The target is a DUF4377 domain-containing protein from Pseudomonadota.

Target sequence: MRKIIFTAAMLLALTACKDGTDSRLMDAAKHTDFIGDPSSVQFRNVADGAPGVICGEVKYQTADGRWVEWAPFILQTRALELRDRYSDSPVDELNEKLCNP

Starting binder: QSFFEELRQAAETRAAVFPNVKVEEEETEDNLVITLTLSSGHEIIQEADKDGNDVFFYEKKPQ

This is the structural model for those sequences.
């Protein structure tokens, strides 16, 4: 008779290990001056970039109540920074490298 | 001052991923402004107070 515990349950113990990123993003929304309602924010396509960098897209409501749909952002410190969406400037090229090193 | 150092680290990370970035600082008692100048003349300005409560990022074109 087998005594081996069924460890092949391979069930991911928890996805709670991702809480650090979600917490950092929600905190950043609270510290971002162009976001009028931090509780309105939604994030998508979130990924790590260069060391300490988080990038993705944010949907949010401005202070005057207008909705902004899926604006690309960079987070390095405490507040979200919006990227220019489609620019042929060298700044956009740098930001692309920051998000996709 | 831990937040000024965070802002400096963010600027260093940006300067490291793109060639020929010039980094300049202007620090006062309560505020730090870091300007990254690309070879094209475009600037990325990062500004914060010492407590990190007012953090701003913006771009200036050359000219």
């Amino acid at each position: 008779m087998r005594k081996i515990i069924f460890t092949a349950a391979m069930l991911l113990a928890l996805t709670a290990c991702k809480d650090g990123t979600d917490s950092r993003l929600m905190d950043a929304a609270k510290h971002t001056d162009f976001i009028g309602d931090p509780s309105s924010v939604q994030f998508r396509n979130v990924a790590d970039g260069a060391p300490g960098v988080i990038c993705g897209e944010v949907k949010y409501q401005t202070a005057d109540g207008r909705w902004v749909e899926w604006a690309p952002f960079i987070l390095q410190t405490r507040a979200l920074e919006l990227r220019d969406r489609y620019s042929d400037s060298p700044v956009d090229e740098l930001n692309e490298k920051l998000c996709n090193p | 001052q831990s937040f000024f150092e965070e802002l400096r680290q963010a600027a260093e990370t940006r300067a490291a991923v793109f060639p020929n970035v010039k980094v300049e600082e202007e620090e006062t008692e309560d505020n730090l402004v870091i300007t990254l100048t690309l070879s094209s003349g475009h600037e990325i300005i990062q500004e914060a107070d010492k407590d990190g409560n007012d953090v701003f990022f913006y771009e200036k074109k050359p000219q």

All structures and effects on binding described here are computed, and only experiment could confirm them.

The first mutant carries H42W on the binder's third strand, where the histidine rests against target P90 and V91. It is predicted to bind much more weakly than its parent, the starting design. Tryptophan keeps P90 but loses V91, and the binder shifts, breaking the backbone hydrogen bond from its A10 to target Q76. The larger ring probably cannot fit without displacing the binder.

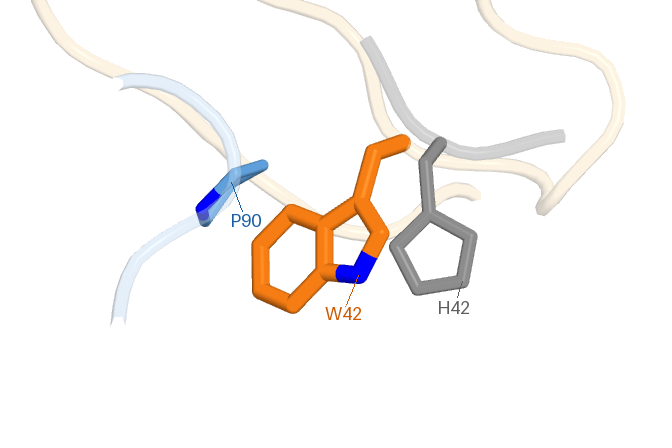
H42W beside target P90, with the old binder laid onto the new pose, the old side chain in gray, the new one in orange and the target in blue. Throughout, dashed lines are the polar contacts of just the one model drawn; the text follows the consensus of the predictions, so the two can differ.

E6I and F57L are made together. Binder E6, in the helix, only grazes target T77, while F57, on the fourth strand, packs against target E81. The pair is predicted to impair binding. I6 has no steady partner, and L57 only brushes target Q76, E81 and Y86. The pose moves, and the salt bridge from binder R14 to target E81 is lost. Leucine may cover too little of this surface, although the replacements cannot be judged separately.

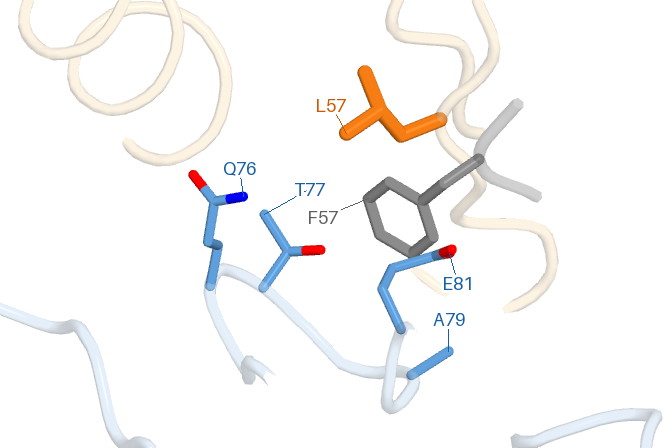
F57L near target Q76, T77, A79 and E81.

S40Y replaces a small loop residue of the binder that lies against target P90. The change is predicted to be very harmful. No reliable pose emerges, so the new contacts are unknown, but a tyrosine ring may be too bulky for the space that serine occupies.

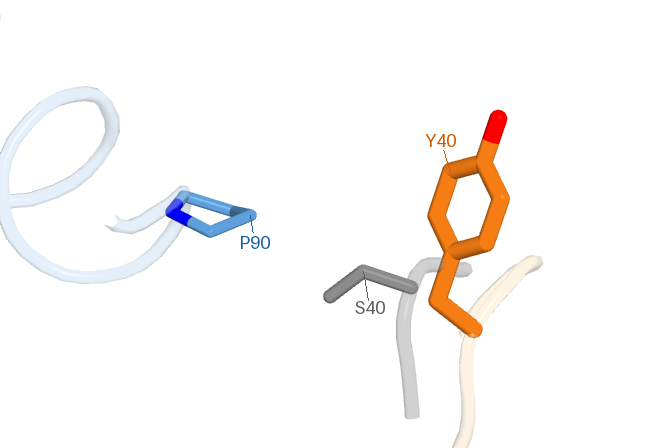
S40Y beside target P90, with the mutant laid onto the parent's pose.

The next mutant combines Q46L, on the third strand, with N53D, in a loop. Binder Q46 lightly touches target Q76, and N53 lightly touches target R78. Binding is predicted to be far weaker, and the complex cannot be modelled with confidence. An aspartate near an arginine might seem attractive, but these marginal contacts explain neither the loss nor which replacement causes it.

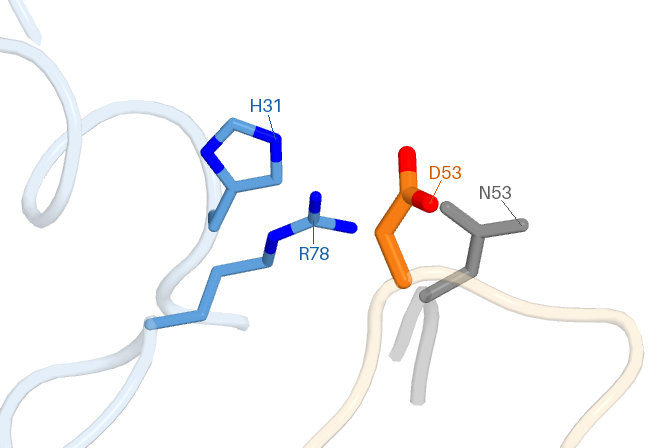
N53D near target H31 and R78, with the mutant laid onto the parent's pose.

A10K lengthens a helix residue of the binder that packs against target Q76 and hydrogen-bonds to it through the backbone. This mutant is predicted to bind more weakly. Lysine still packs on Q76 and bonds to its backbone, but brings a positive charge close to target R24. Repulsion may explain the accompanying shift, in which binder R14 loses its salt bridge and both R14 and V17 leave target L98.

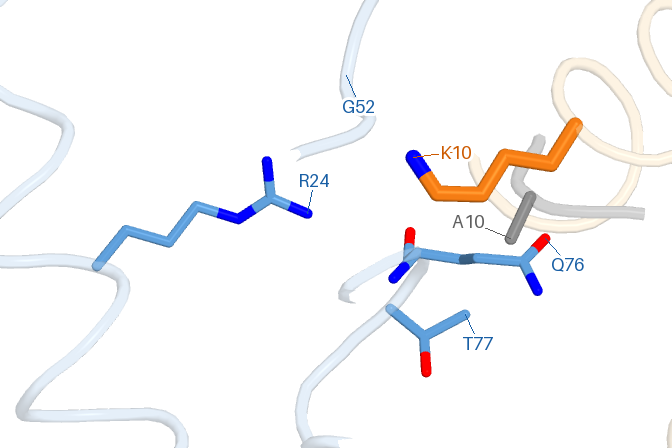
A10K among target R24, G52, Q76 and T77.

V21P and I44L follow as a pair. Binder V21 lies in a loop with no lasting target contact, and I44, on the third strand, packs against target V91 and L94. Together they are predicted to improve binding, and this mutant becomes the parent. P21 also stays clear of the target, and L44 only skims V91 and L94. Elsewhere, binder F18, F57 and E59 gain packing on target P90, V91 and Y86, respectively, though some contacts go, including the R14 salt bridge. Proline may stiffen the loop, or leucine may let its neighbours settle, but neither is tested alone.

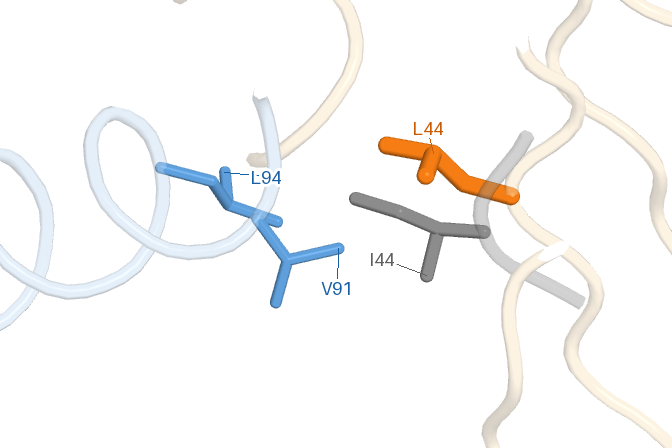
I44L beside target V91 and L94.

In the binder's helix, T13L replaces a threonine that just reaches target A50 and L98. The replacement is predicted to be helpful and is carried forward. Leucine makes light contact with target P51, V53 and L98. These residues are all nonpolar, so exchanging a hydroxyl-bearing side chain for a longer hydrocarbon plausibly suits the patch.

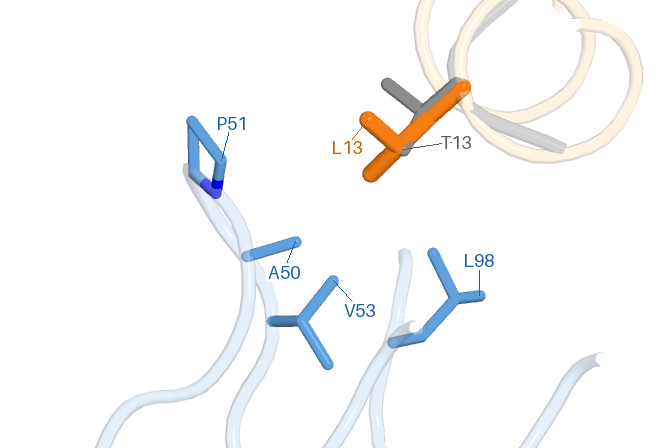
T13L near target A50, P51, V53 and L98.

L13K and F18H alter that leucine, with its light contacts to target P51, V53 and L98, and the binder's loop phenylalanine, which packs on target P90 and L94. The mutant is predicted to bind far more weakly than the parent and has no dependable pose. Both replacements put polar groups against nonpolar surfaces, so either could be responsible.

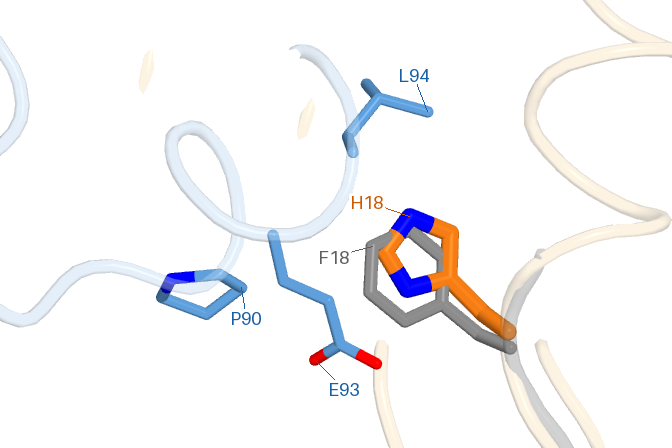
F18H near target P90, E93 and L94, with the mutant laid onto the parent's pose.

R14W is then paired with F18N. In the parent, helix residue R14 hydrogen-bonds to target Q76 and lies along target L94, while F18 covers target P90 and L94. These replacements are predicted to impair binding severely, and the binder cannot be placed with confidence. Tryptophan lacks arginine's flexible polar reach and asparagine lacks phenylalanine's broad nonpolar face, but their shares of the loss are unknown.

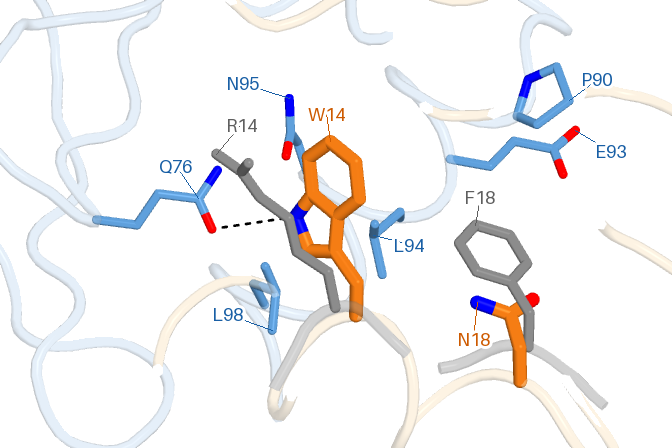
R14W and F18N with target Q76, P90, E93, L94, N95 and L98.

H42W is tried in the current parent, where the binder's histidine packs only on target P90. It is predicted to be very harmful here too. Tryptophan touches target S89 as well as P90, but the pose shifts. Binder D51 loses its backbone hydrogen bond to target R78, and binder F57 and E59 lose packing on target V91 and Y86. The same result in both backgrounds suggests that this site has too little room for tryptophan.

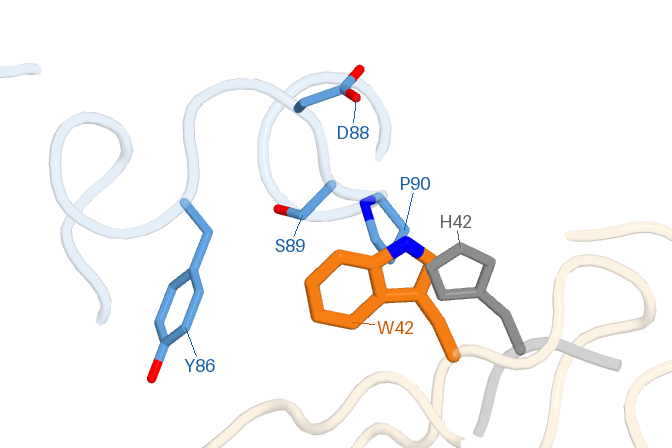
H42W beside target Y86, D88, S89 and P90.

On the binder's fourth strand, E59I replaces a glutamate that packs on target Y86 and V91 and hydrogen-bonds to target S89. The mutant is predicted to bind more tightly and becomes the new parent. Isoleucine retains only Y86, while binder V17 gains target E93 and L98, and binder V55 gains target A79. A nonpolar side chain probably suits the tyrosine ring, and removing a charge near an acidic target loop may outweigh the lost hydrogen bond.

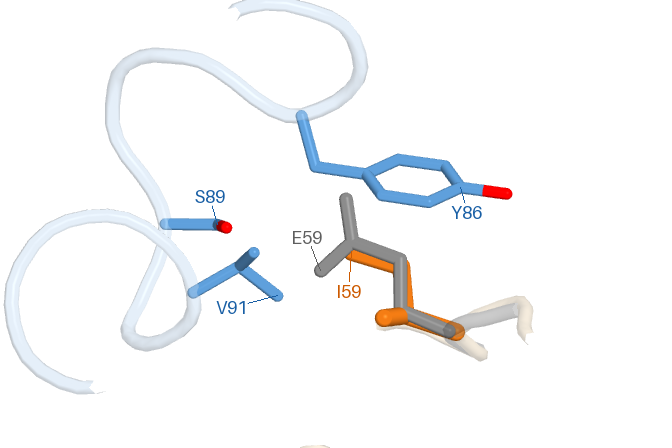
E59I beside target Y86, S89 and V91.

L38F and N53T change a second-strand leucine of the binder that packs on target P90 and a loop asparagine that grazes target H31 and R78. The combination is predicted to impair binding greatly. F38 reaches target V91 as well as P90, whereas T53 has no steady contact. Binder F18 gains target E93 and K97, but binder V17 loses E93 and L94. The added ring may disturb neighbouring packing, though the threonine could also be responsible.

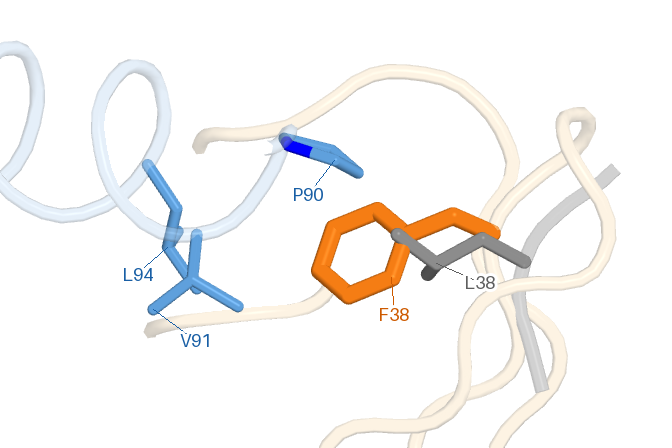
L38F beside target P90, V91 and L94.

E6Y places an aromatic ring in the binder's helix, where glutamate makes only glancing contact with target T77. Much weaker binding is predicted. Tyrosine touches T77 just as lightly, and the only other change is that binder I59 gains target V91. The contacts do not account for this result.

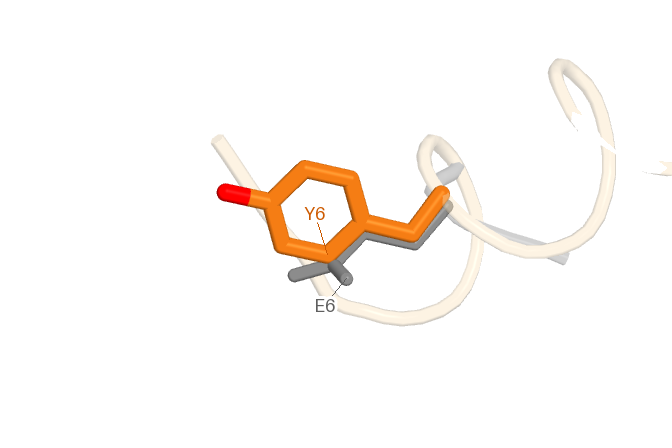
E6Y, with no target residue close enough to be drawn.

Another mutant joins F3Y with I59A. Binder F3, early in the helix, packs on target T77 and R78, and I59 packs on target Y86. The pair is predicted to be strongly harmful. Y3 keeps its packing and adds hydrogen bonds to T77 and the backbone of R78, and the binder's R14 salt bridge returns. A59 still meets Y86, but binder F57 loses target V91. Alanine may fill the site too poorly, or the new hydroxyl may not repay the cost of shedding water; the effects cannot be separated.

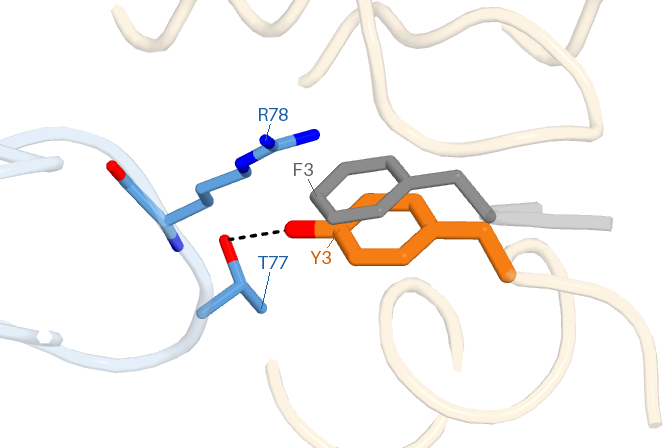
F3Y beside target T77 and R78.

G52Y adds a side chain to a binder loop glycine whose backbone hydrogen-bonds to target R78. This is predicted to impair binding sharply. Y52 makes no steady contact, and the backbone bond from neighbouring D51 to R78 also disappears, although binder N53 now bonds to that arginine. Glycine probably permits a loop shape that tyrosine cannot readily adopt.

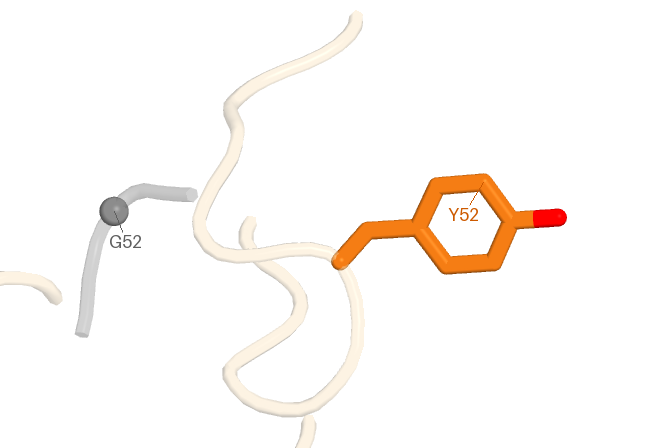
G52Y, with the old binder laid onto the new pose and no target residue close enough to be drawn.

Q9E and I59E introduce glutamates into the binder, at a helix position with no regular target contact and at the strand position that packs on target Y86. The mutant is predicted to bind more weakly. E9 remains out of contact, while E59 keeps Y86 and recovers target V91 and the hydrogen bond to target S89. Binder V17 loses target E93 and L98. This mirrors E59I and supports a preference for isoleucine, though Q9E may contribute.

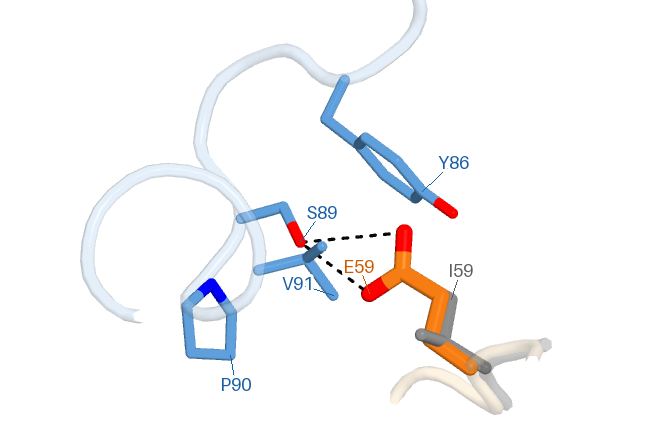
I59E beside target Y86, S89, P90 and V91.

L44W and F57W enlarge residues on the binder's third and fourth strands. L44 skims target V91 and L94, and F57 packs on target E81, Y86 and V91. The resulting mutant is predicted to bind far more weakly, with no credible pose. Both positions face V91, so the tryptophans may crowd the same area, although either alone might be enough.

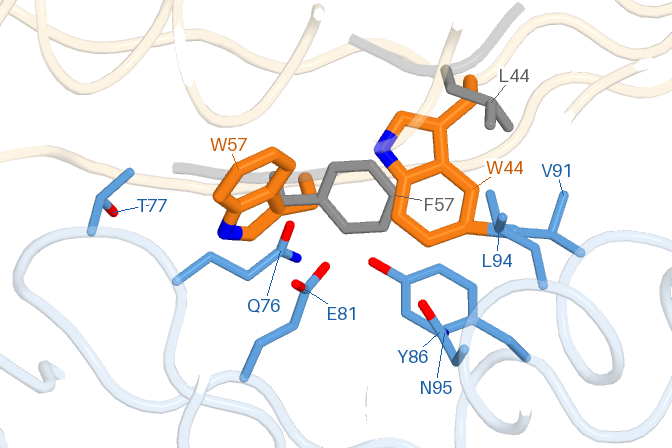
F57W and L44W with target Q76, T77, E81, Y86, V91, L94 and N95.

F18W enlarges the binder's loop ring that lies on target P90 and L94. It is predicted to be very harmful. Tryptophan keeps L94 and hydrogen-bonds to its backbone, but gives up P90. Binder R14 and V17 both lose their packing on L94, despite new polar contacts from R14 to target E81 and N95. Together with the histidine and asparagine mutants, this suggests that the site prefers a nonpolar ring of phenylalanine's size.

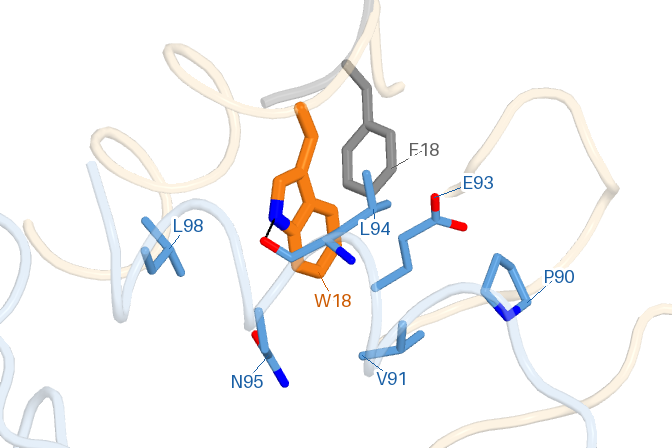
F18W among target P90, V91, E93, L94, N95 and L98.

The best design overall carries T13L, V21P, I44L and E59I. It is predicted to bind much more tightly than the starting binder, and its interface is modelled with confidence.

Final binder: QSFFEELRQAAELRAAVFPNPKVEEEETEDNLVITLTLSSGHELIQEADKDGNDVFFYIKKPQ

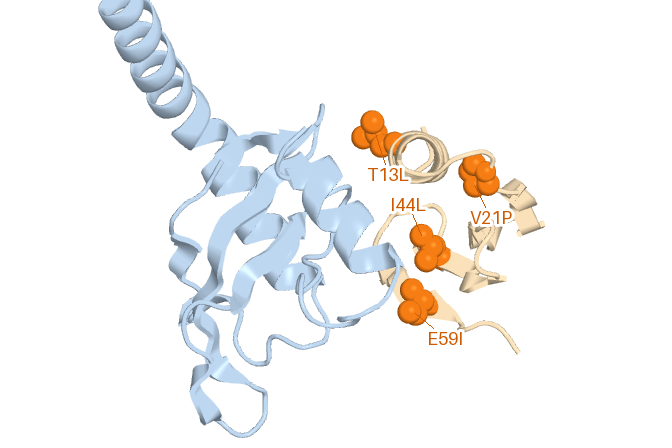
The whole final complex, with the target in pale blue, the binder in pale orange and the side chains that differ from the start as orange spheres.

The predictions favor a binder that covers the target's helical surface from P90 to L98 with closely fitted, mostly nonpolar side chains. Binder F18, L38 and H42 meet target P90, while V17 lies along target E93, L94, K97 and L98. Leucine is preferred to threonine at binder position 13, by target L98, and isoleucine to glutamate at 59, against target Y86. Binder F57 spans target E81, Y86 and V91, and V55 covers target A79. P21 and L44 are supported only as a pair. On the polar side, the modelled interface uses binder R14 to hydrogen-bond to target Q76, the backbone of D51 and G52 to hold target R78, and F3 to pack against target T77 and R78.

The predictions disfavor larger aromatic residues at binder positions 18, 40 and 42 around target P90, tyrosine at 6 or in place of G52, and lysine at 10 near target R24. Less directly, they argue against polar replacements at 13 and 18 and added bulk at 38, 44 and 57. Several mutants that gain hydrogen bonds are still predicted to bind more weakly, so a new bond appears to matter less here than preserving the fit of the surrounding residues.